Interviewer: The target is the small, acid-soluble spore protein Tlp from Bacillaceae: MDQRVNPDNRADNATHLAQHIRNTEENMQQSMETMRNTESPTIKAQIQEKNARREEAIEGMRHELADEQNQ

The starting antibody Fv is: VH: QVQLVQSGAEVKKPGASVKVSCKASGYYFTDHPLHWVRQAPGQGLEWIGYILPISGKTYYNQKFKNRVTMTRDTSTSTAYMELSRLRSEDTAVYYCARNLRDVKIVAYAMDIWGQGTTLTVSS VL: DIQMTQSPSSLSASVGDRVTITCKASQSLLNILGNNLNWYQQKPGKAPKLLIYAASYLQSGVPSRFSGSGSGTDFTLTISPVQAEDFATYYCQQDYRRPYTFGAGTKLELK

In silico complex, binder last:
Amino acid sequence: MDQRVNPDNRADNATHLAQHIRNTEENMQQSMETMRNTESPTIKAQIQEKNARREEAIEGMRHELADEQNQ
Amino acid sequence: QVQLVQSGAEVKKPGASVKVSCKASGYYFTDHPLHWVRQAPGQGLEWIGYILPISGKTYYNQKFKNRVTMTRDTSTSTAYMELSRLRSEDTAVYYCARNLRDVKIVAYAMDIWGQGTTLTVSS
Amino acid sequence: DIQMTQSPSSLSASVGDRVTITCKASQSLLNILGNNLNWYQQKPGKAPKLLIYAASYLQSGVPSRFSGSGSGTDFTLTISPVQAEDFATYYCQQDYRRPYTFGAGTKLELK
């Protein structure tokens, strides 16, 4: 993406990261509730696989956000 | 009752390894990251690292990176921390602690703690 | 690493007093997600207990006599009025950047 083109792009990137973190967290929590209300082992496994990617993405975005705000 | 129950006290010699367990109950284990924190006698708290429970990915304080391994078994809702090449300065109480979950507040705060596992490293 | 400096290291108070404990970070803990500072209480022989997260949010089950304030590098935990069960050691902790670090603690003792 076009981060680091100018200072305004860095501020916008931090805002987008924070928004993505919050949205991803909310989606993961909704999926946890869905997983508990479904009886299908296949659907439970699919949700858990997606949530594994979500928790790693959240961690990566939090780390990037600390770097962006620090600069 | 939400709780984390840790394995019992350990006495080890320098150069040995220790593996501490932390069994979660009363909540969905995979909903919350898990931290490990230690406290040497009469000292403050020191963060060791944490584990993402669904993926198993770990993040260590670099001070411990070459000596610590964190794992978990989702089928038993149990986390483990192994510390190798023990030294006398590793004598401490070791805690596992659950990361809070708040969809509106993104934080790495530790809302539920285990009772602690005392490790004594002495010749 | 982010260093956390607490003051005072200890203080004495009577039941009913207002007590303030400060925590200073070696760099700003403020980002767009908020102030990345948490407070814990620890009694002898017990695990720490979370009091406040994100500088000012009271953890569920924690009495409203505990409050947190501050932003950036300077944070305060206030206990008012102090109760008998509040004599303990208090720690601040930053979660802005790994490794997460704690202050050295402030021991609150009965006068």

Designer: All structures and binding effects here come from computation, not measurement.

Interviewer: The first step is H:T58P, numbering sequentially along each chain, with H: for heavy, L: for light and no prefix for the target. What happens?

Designer: It ranks higher and becomes the baseline. Neither threonine nor proline at this CDR-H2 position keeps a contact with Tlp, so contacts don't explain the gain. Proline restricts the backbone and may help hold the loop in shape.

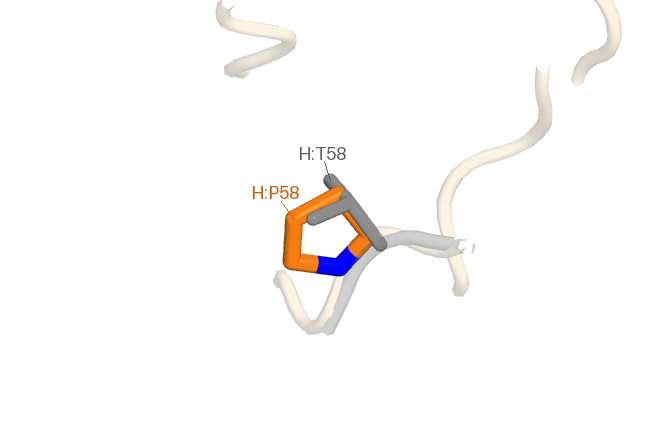
H:T58P is shown with the old side chain gray and the new one orange; target residues, blue in close-ups, are too distant to appear. Here and below, any dashes link polar atoms that lie close in one sampled model; the discussion ignores those that don't recur across predictions.

Interviewer: What about H:Y50P together with H:V103T?

Designer: The pair ranks higher, and both are kept. In CDR-H2, proline gives up the tyrosine's hydrogen bond and packing with E59, while H:103 in CDR-H3 only grazes Q29 as either residue. Elsewhere, H:Y108 settles against E59, L:I32 gains a backbone hydrogen bond to R22, and L:L33 rests against that arginine. These gains may outweigh the loss, but neither substitution can take the credit alone.

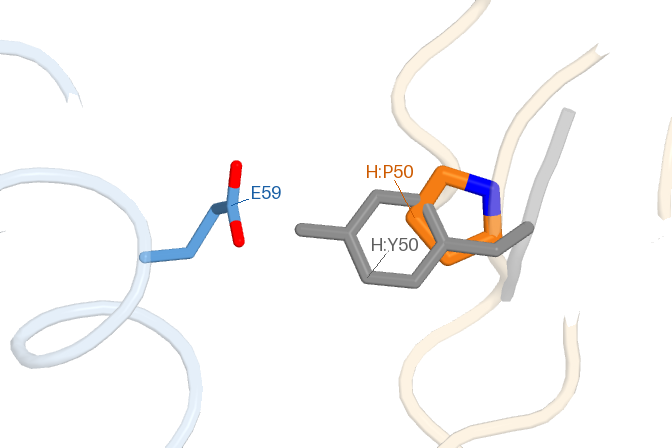
H:Y50P is shown with target residue E59.

Interviewer: How do H:D31L and H:Y59T fare?

Designer: They rank far lower, so the baseline stays. H:D31 in CDR-H1 lies against M32 and forms a salt bridge with R36, and H:Y59 in CDR-H2 leans on E59. The variant has no reliable binding pose, so its contacts are unknown. Losing the charge, the aromatic ring or both could be responsible.

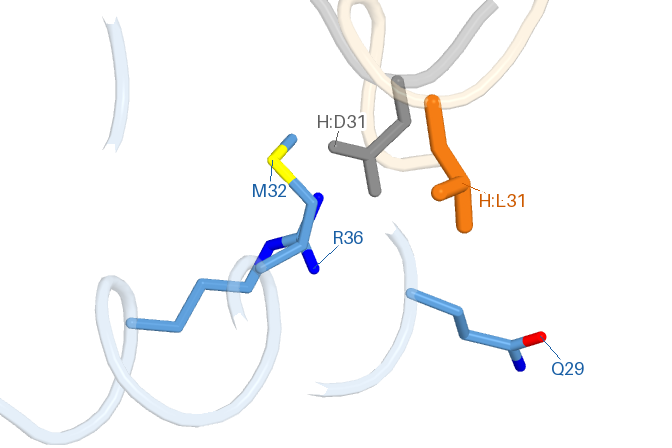
H:D31L is shown with target residues Q29, M32 and R36.

Interviewer: And L:G34N, in CDR-L1?

Designer: This step ranks higher and is carried forward. Neither residue makes a lasting target contact, but the neighboring L:L33 gains a backbone hydrogen bond to R22. Asparagine is less flexible than glycine, so it may steady the loop beside that helix.

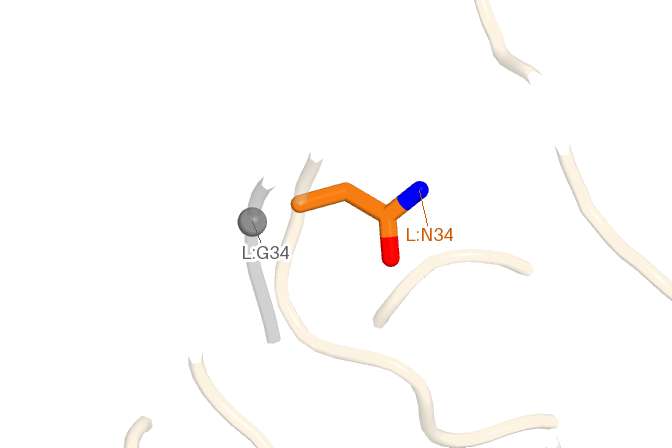
L:G34N is shown with no target residue near enough to draw.

Interviewer: What comes of H:L52M with the reversion H:T103V?

Designer: The design ranks lower, and both are dropped. Leucine in CDR-H2 sits against E55 and E56, whereas methionine meets E55 and E59. H:103 still just brushes Q29. The salt bridge from H:K57 to E56 and the hydrogen bond from L:Y96 to N70 disappear, which may account for the decline.

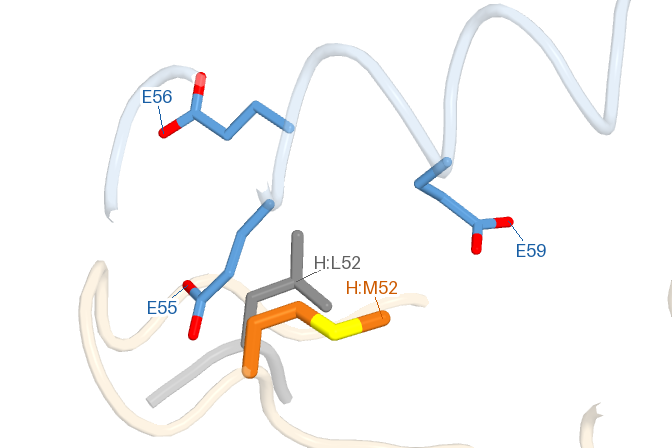
H:L52M is shown with target residues E55, E56 and E59.

Interviewer: The next step pairs H:D31Y with H:K57N. Where does it land?

Designer: It ranks far lower, leaving the baseline unchanged. Tyrosine keeps the M32 contact but trades the R36 salt bridge for a hydrogen bond. Asparagine in CDR-H2 makes the same trade at E56. H:S55 and H:Y59 add hydrogen bonds to E56, while light-chain bonds to R22 and N70 vanish. Neutral hydrogen bonds seem a poor replacement for paired charges here, though the two substitutions aren't separated.

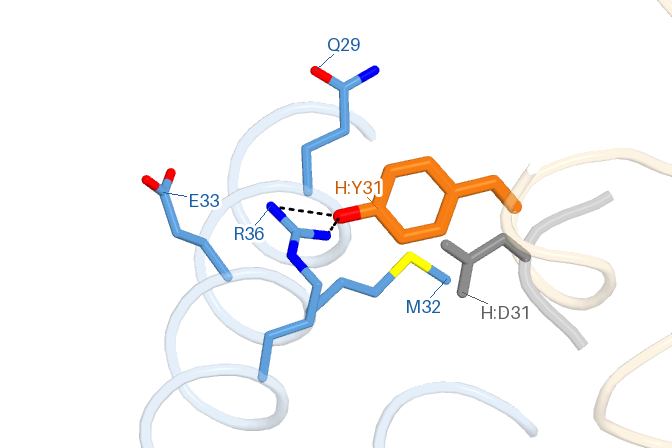
H:D31Y is shown with target residues Q29, M32, E33 and R36.

Interviewer: What does H:S55Y do on its own?

Designer: It ranks far lower and is discarded. This CDR-H2 serine holds E55 through backbone and side-chain hydrogen bonds and touches E56. Tyrosine only rests against A52, and the adjacent H:I54 loses its own hold on E55. A new salt bridge from H:R101 to E55 doesn't make up for it. The ring probably cannot fit where the small serine lets the loop approach the helix.

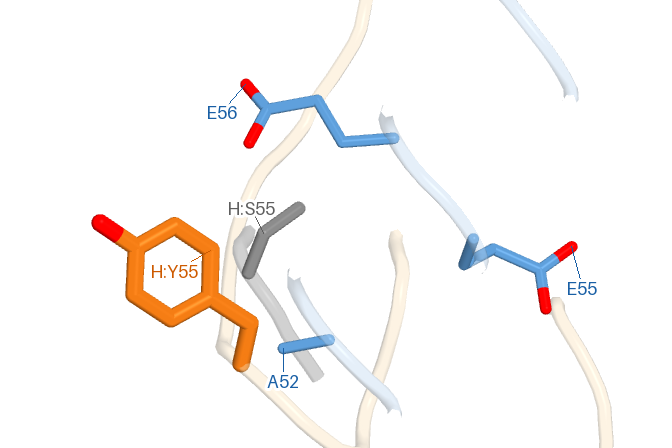
H:S55Y is shown with target residues A52, E55 and E56.

Interviewer: How about H:L52F plus L:Y96L?

Designer: That combination ranks lower and isn't kept. Phenylalanine, like methionine, exchanges E56 for E59, and H:I54 and H:S55 lose their hydrogen bonds to E55. In CDR-L3, tyrosine lies against A66 and hydrogen-bonds to N70, while leucine, lacking a hydroxyl, merely skims R62, A66 and Q69. Either site could carry the cost.

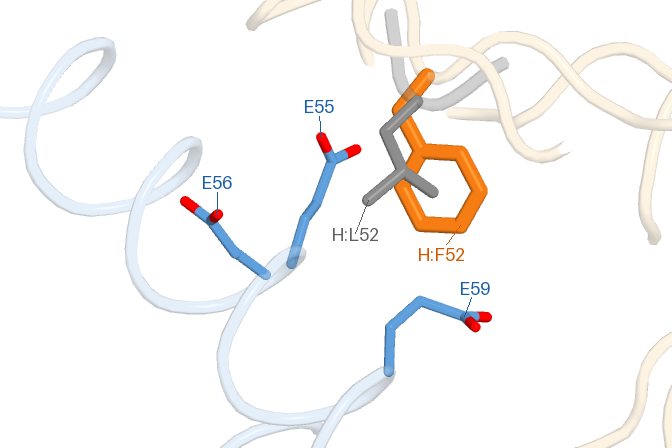
H:L52F is shown with target residues E55, E56 and E59.

Interviewer: What follows from H:Y108I and L:R97L?

Designer: Together they rank far lower, so neither stays. H:Y108 in CDR-H3 hydrogen-bonds to E59 and lies against E59 and R62; isoleucine retains only R62. In CDR-L3, arginine's packing against A66 gives way to faint contact with A66 and N70. L:Y96 also lets go of those two residues, and H:V106 loses its backbone bond to R62. Shorter, nonpolar side chains may lack the reach and bonding groups this largely polar stretch needs.

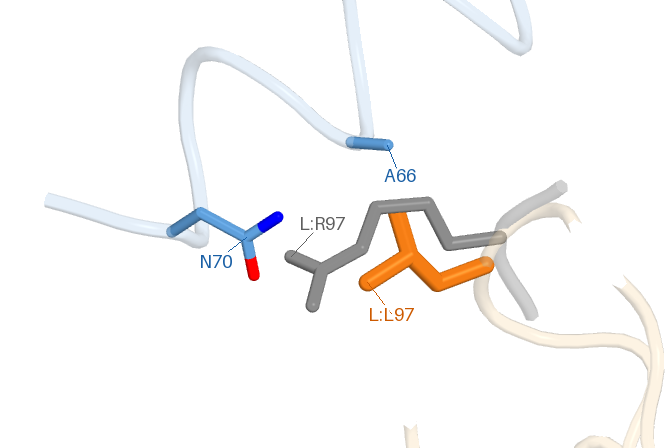
L:R97L is shown with target residues A66 and N70.

Interviewer: And H:Y28D with L:R98T?

Designer: The result ranks far lower, and the baseline holds. H:Y28 in CDR-H1 rests against R36, while L:R98 in CDR-L3 forms a salt bridge with E59 and a hydrogen bond with H63. The variant can't be placed on Tlp with confidence. Threonine cannot pair charges with E59 and aspartate lacks tyrosine's broad face, so either loss might matter.

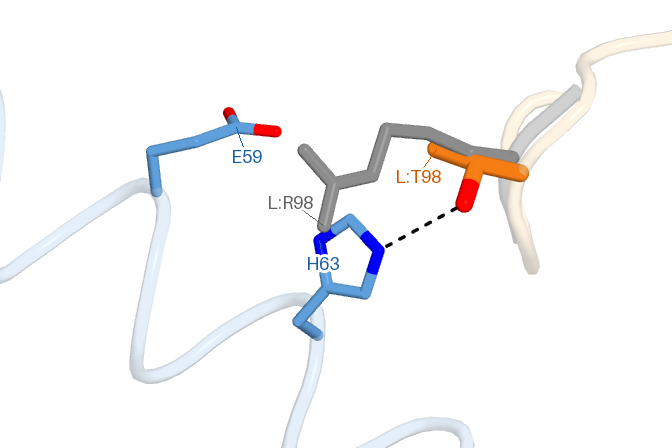
L:R98T is shown with target residues E59 and H63.

Interviewer: What happens with H:S55T?

Designer: It ranks far lower and is set aside. Threonine keeps a hydroxyl, yet like tyrosine it touches only A52, giving up serine's bonds to E55. H:I54 again loses E55, and H:T30 loses its hydrogen bond to Q48, although H:P33 and H:R101 now reach E55. Both variants suggest a tight space, where even one extra methyl group disturbs the loop.

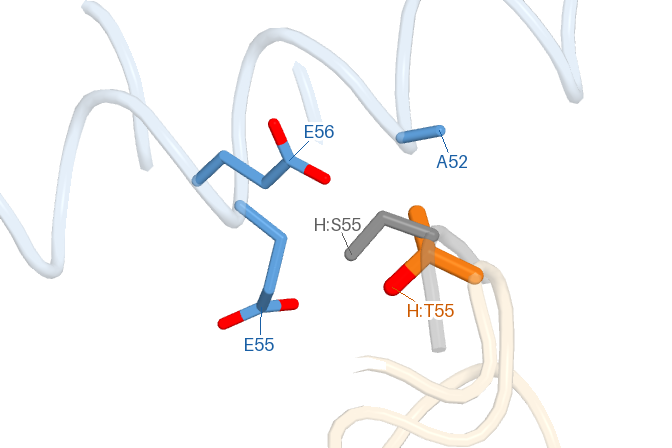
H:S55T is shown with target residues A52, E55 and E56.

Interviewer: How does the step with H:N99Q and L:I32D turn out?

Designer: It ranks higher, and both join the baseline. H:99 in CDR-H3 has no persistent target contact before or after. In CDR-L1, isoleucine lies against A14, T15 and A18. Aspartate gives up A14 but hydrogen-bonds to T15, keeping A18 and the backbone bond to R22. A carboxylate plausibly suits a spot near a threonine and an arginine. However, H:R101 also shifts from Q29 to M32, and H:V106 from I21 and R62 to R22, so the glutamine may contribute indirectly.

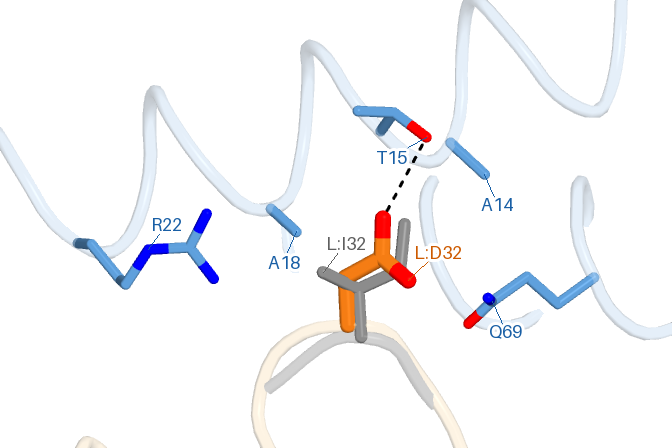
L:I32D is shown with target residues including T15, A18 and R22.

Interviewer: What about H:L52F, this time with L:Y96I?

Designer: This pair ranks lower and is dropped. Phenylalanine keeps E55 and E59 but loses E56, and H:I54 comes away from E55. Isoleucine only grazes A66 and Q69, where tyrosine sits against A66. New CDR-H3 contacts with Q29 and E55 apparently don't compensate. Since both H:L52F variants also replace L:Y96, the blame can't be assigned.

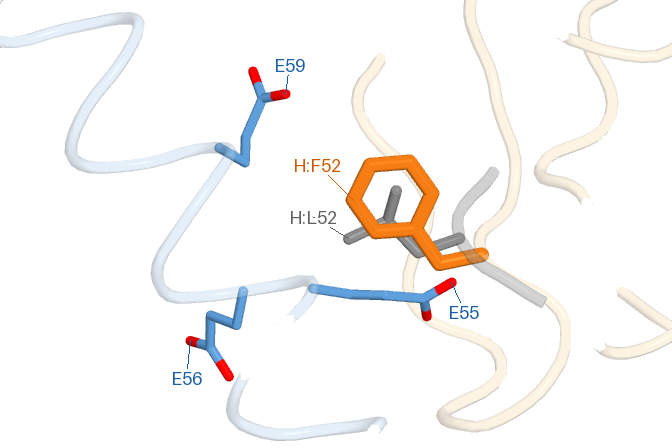
H:L52F is shown beside target residues E55, E56 and E59.

Interviewer: Where do H:I54A and H:V106I leave the design?

Designer: It ranks lower, so the baseline stands. H:I54 spans Q48, N51, A52 and E55 and makes a backbone bond to E55; alanine reaches only A52. The bond from H:T30 to Q48 and the backbone bond from H:S55 to E55 also go. H:106 keeps E25 and exchanges R22 for I21. The shrunken CDR-H2 contact is a plausible cause, though it isn't isolated.

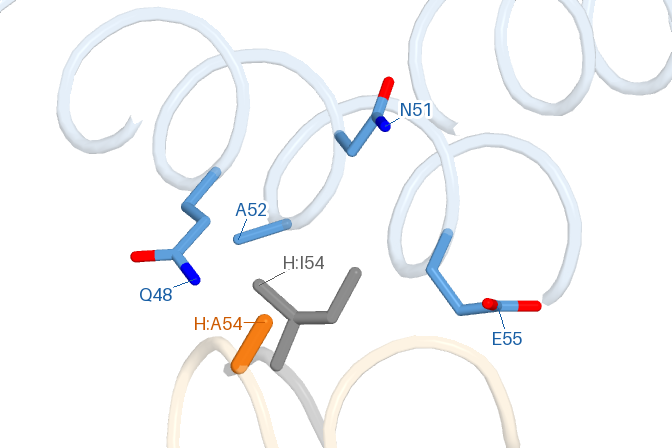
H:I54A is shown with target residues Q48, N51, A52 and E55.

Interviewer: And H:Y28L together with H:S55L?

Designer: They rank far lower, and neither is adopted. They remove the ring that meets R36 and the hydroxyl that bonds to E55. No dependable pose emerges, so there are no new contacts to read. Crowding at H:55 would fit the tyrosine and threonine results, but H:Y28L may contribute too.

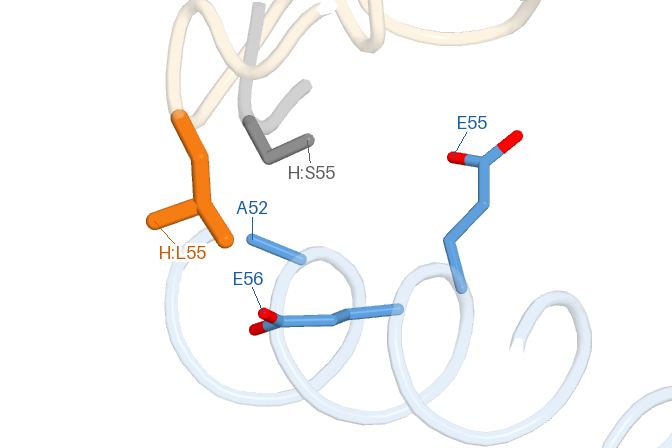
H:S55L is shown with target residues A52, E55 and E56.

Interviewer: Which design is best overall?

Designer: The one carrying H:Y50P, H:T58P, H:N99Q, H:V103T, L:I32D and L:G34N. It ranks far higher than the start, and its interface is predicted with confidence.

Its sequence is: VH: QVQLVQSGAEVKKPGASVKVSCKASGYYFTDHPLHWVRQAPGQGLEWIGPILPISGKPYYNQKFKNRVTMTRDTSTSTAYMELSRLRSEDTAVYYCARQLRDTKIVAYAMDIWGQGTTLTVSS VL: DIQMTQSPSSLSASVGDRVTITCKASQSLLNDLNNNLNWYQQKPGKAPKLLIYAASYLQSGVPSRFSGSGSGTDFTLTISPVQAEDFATYYCQQDYRRPYTFGAGTKLELK

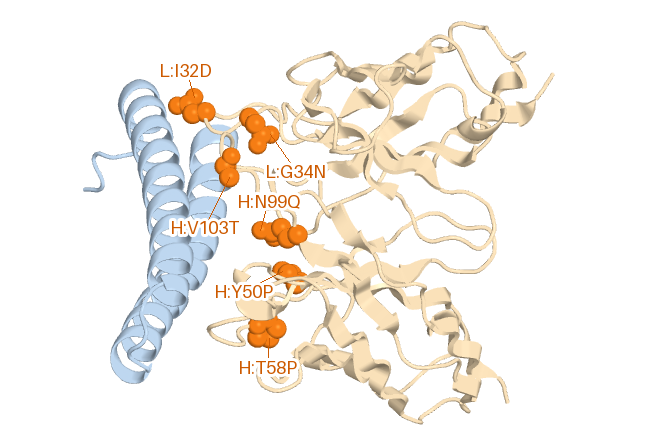
The whole final complex is shown with the target pale blue, the binder pale orange and side chains that differ from the start as orange spheres.

Interviewer: So what does Tlp want from a binder?

Designer: The predictions favor a close CDR-H2 fit around E55. The clearest evidence is for a small serine at H:55, where tyrosine and threonine each rank far lower on their own. Paired substitutions suggest keeping the aliphatic H:L52 and H:I54 alongside it.

They also favor complementary charges along the helices: H:D31 with R36, H:K57 with E56, H:R101 with E25 and L:R98 with E59. Tyrosines at H:28, H:108 and L:96 rest against R36, R62 and A66, respectively, and aspartate at L:32 appears to suit T15. Away from direct contact, H:P58 and L:N34 each improve predicted binding, perhaps by shaping their loops.

The changes to avoid are added bulk at H:55 and, less certainly because they come in pairs, enlarging H:52, shrinking H:54, neutralizing the salt bridges or replacing those tyrosines with aliphatic side chains.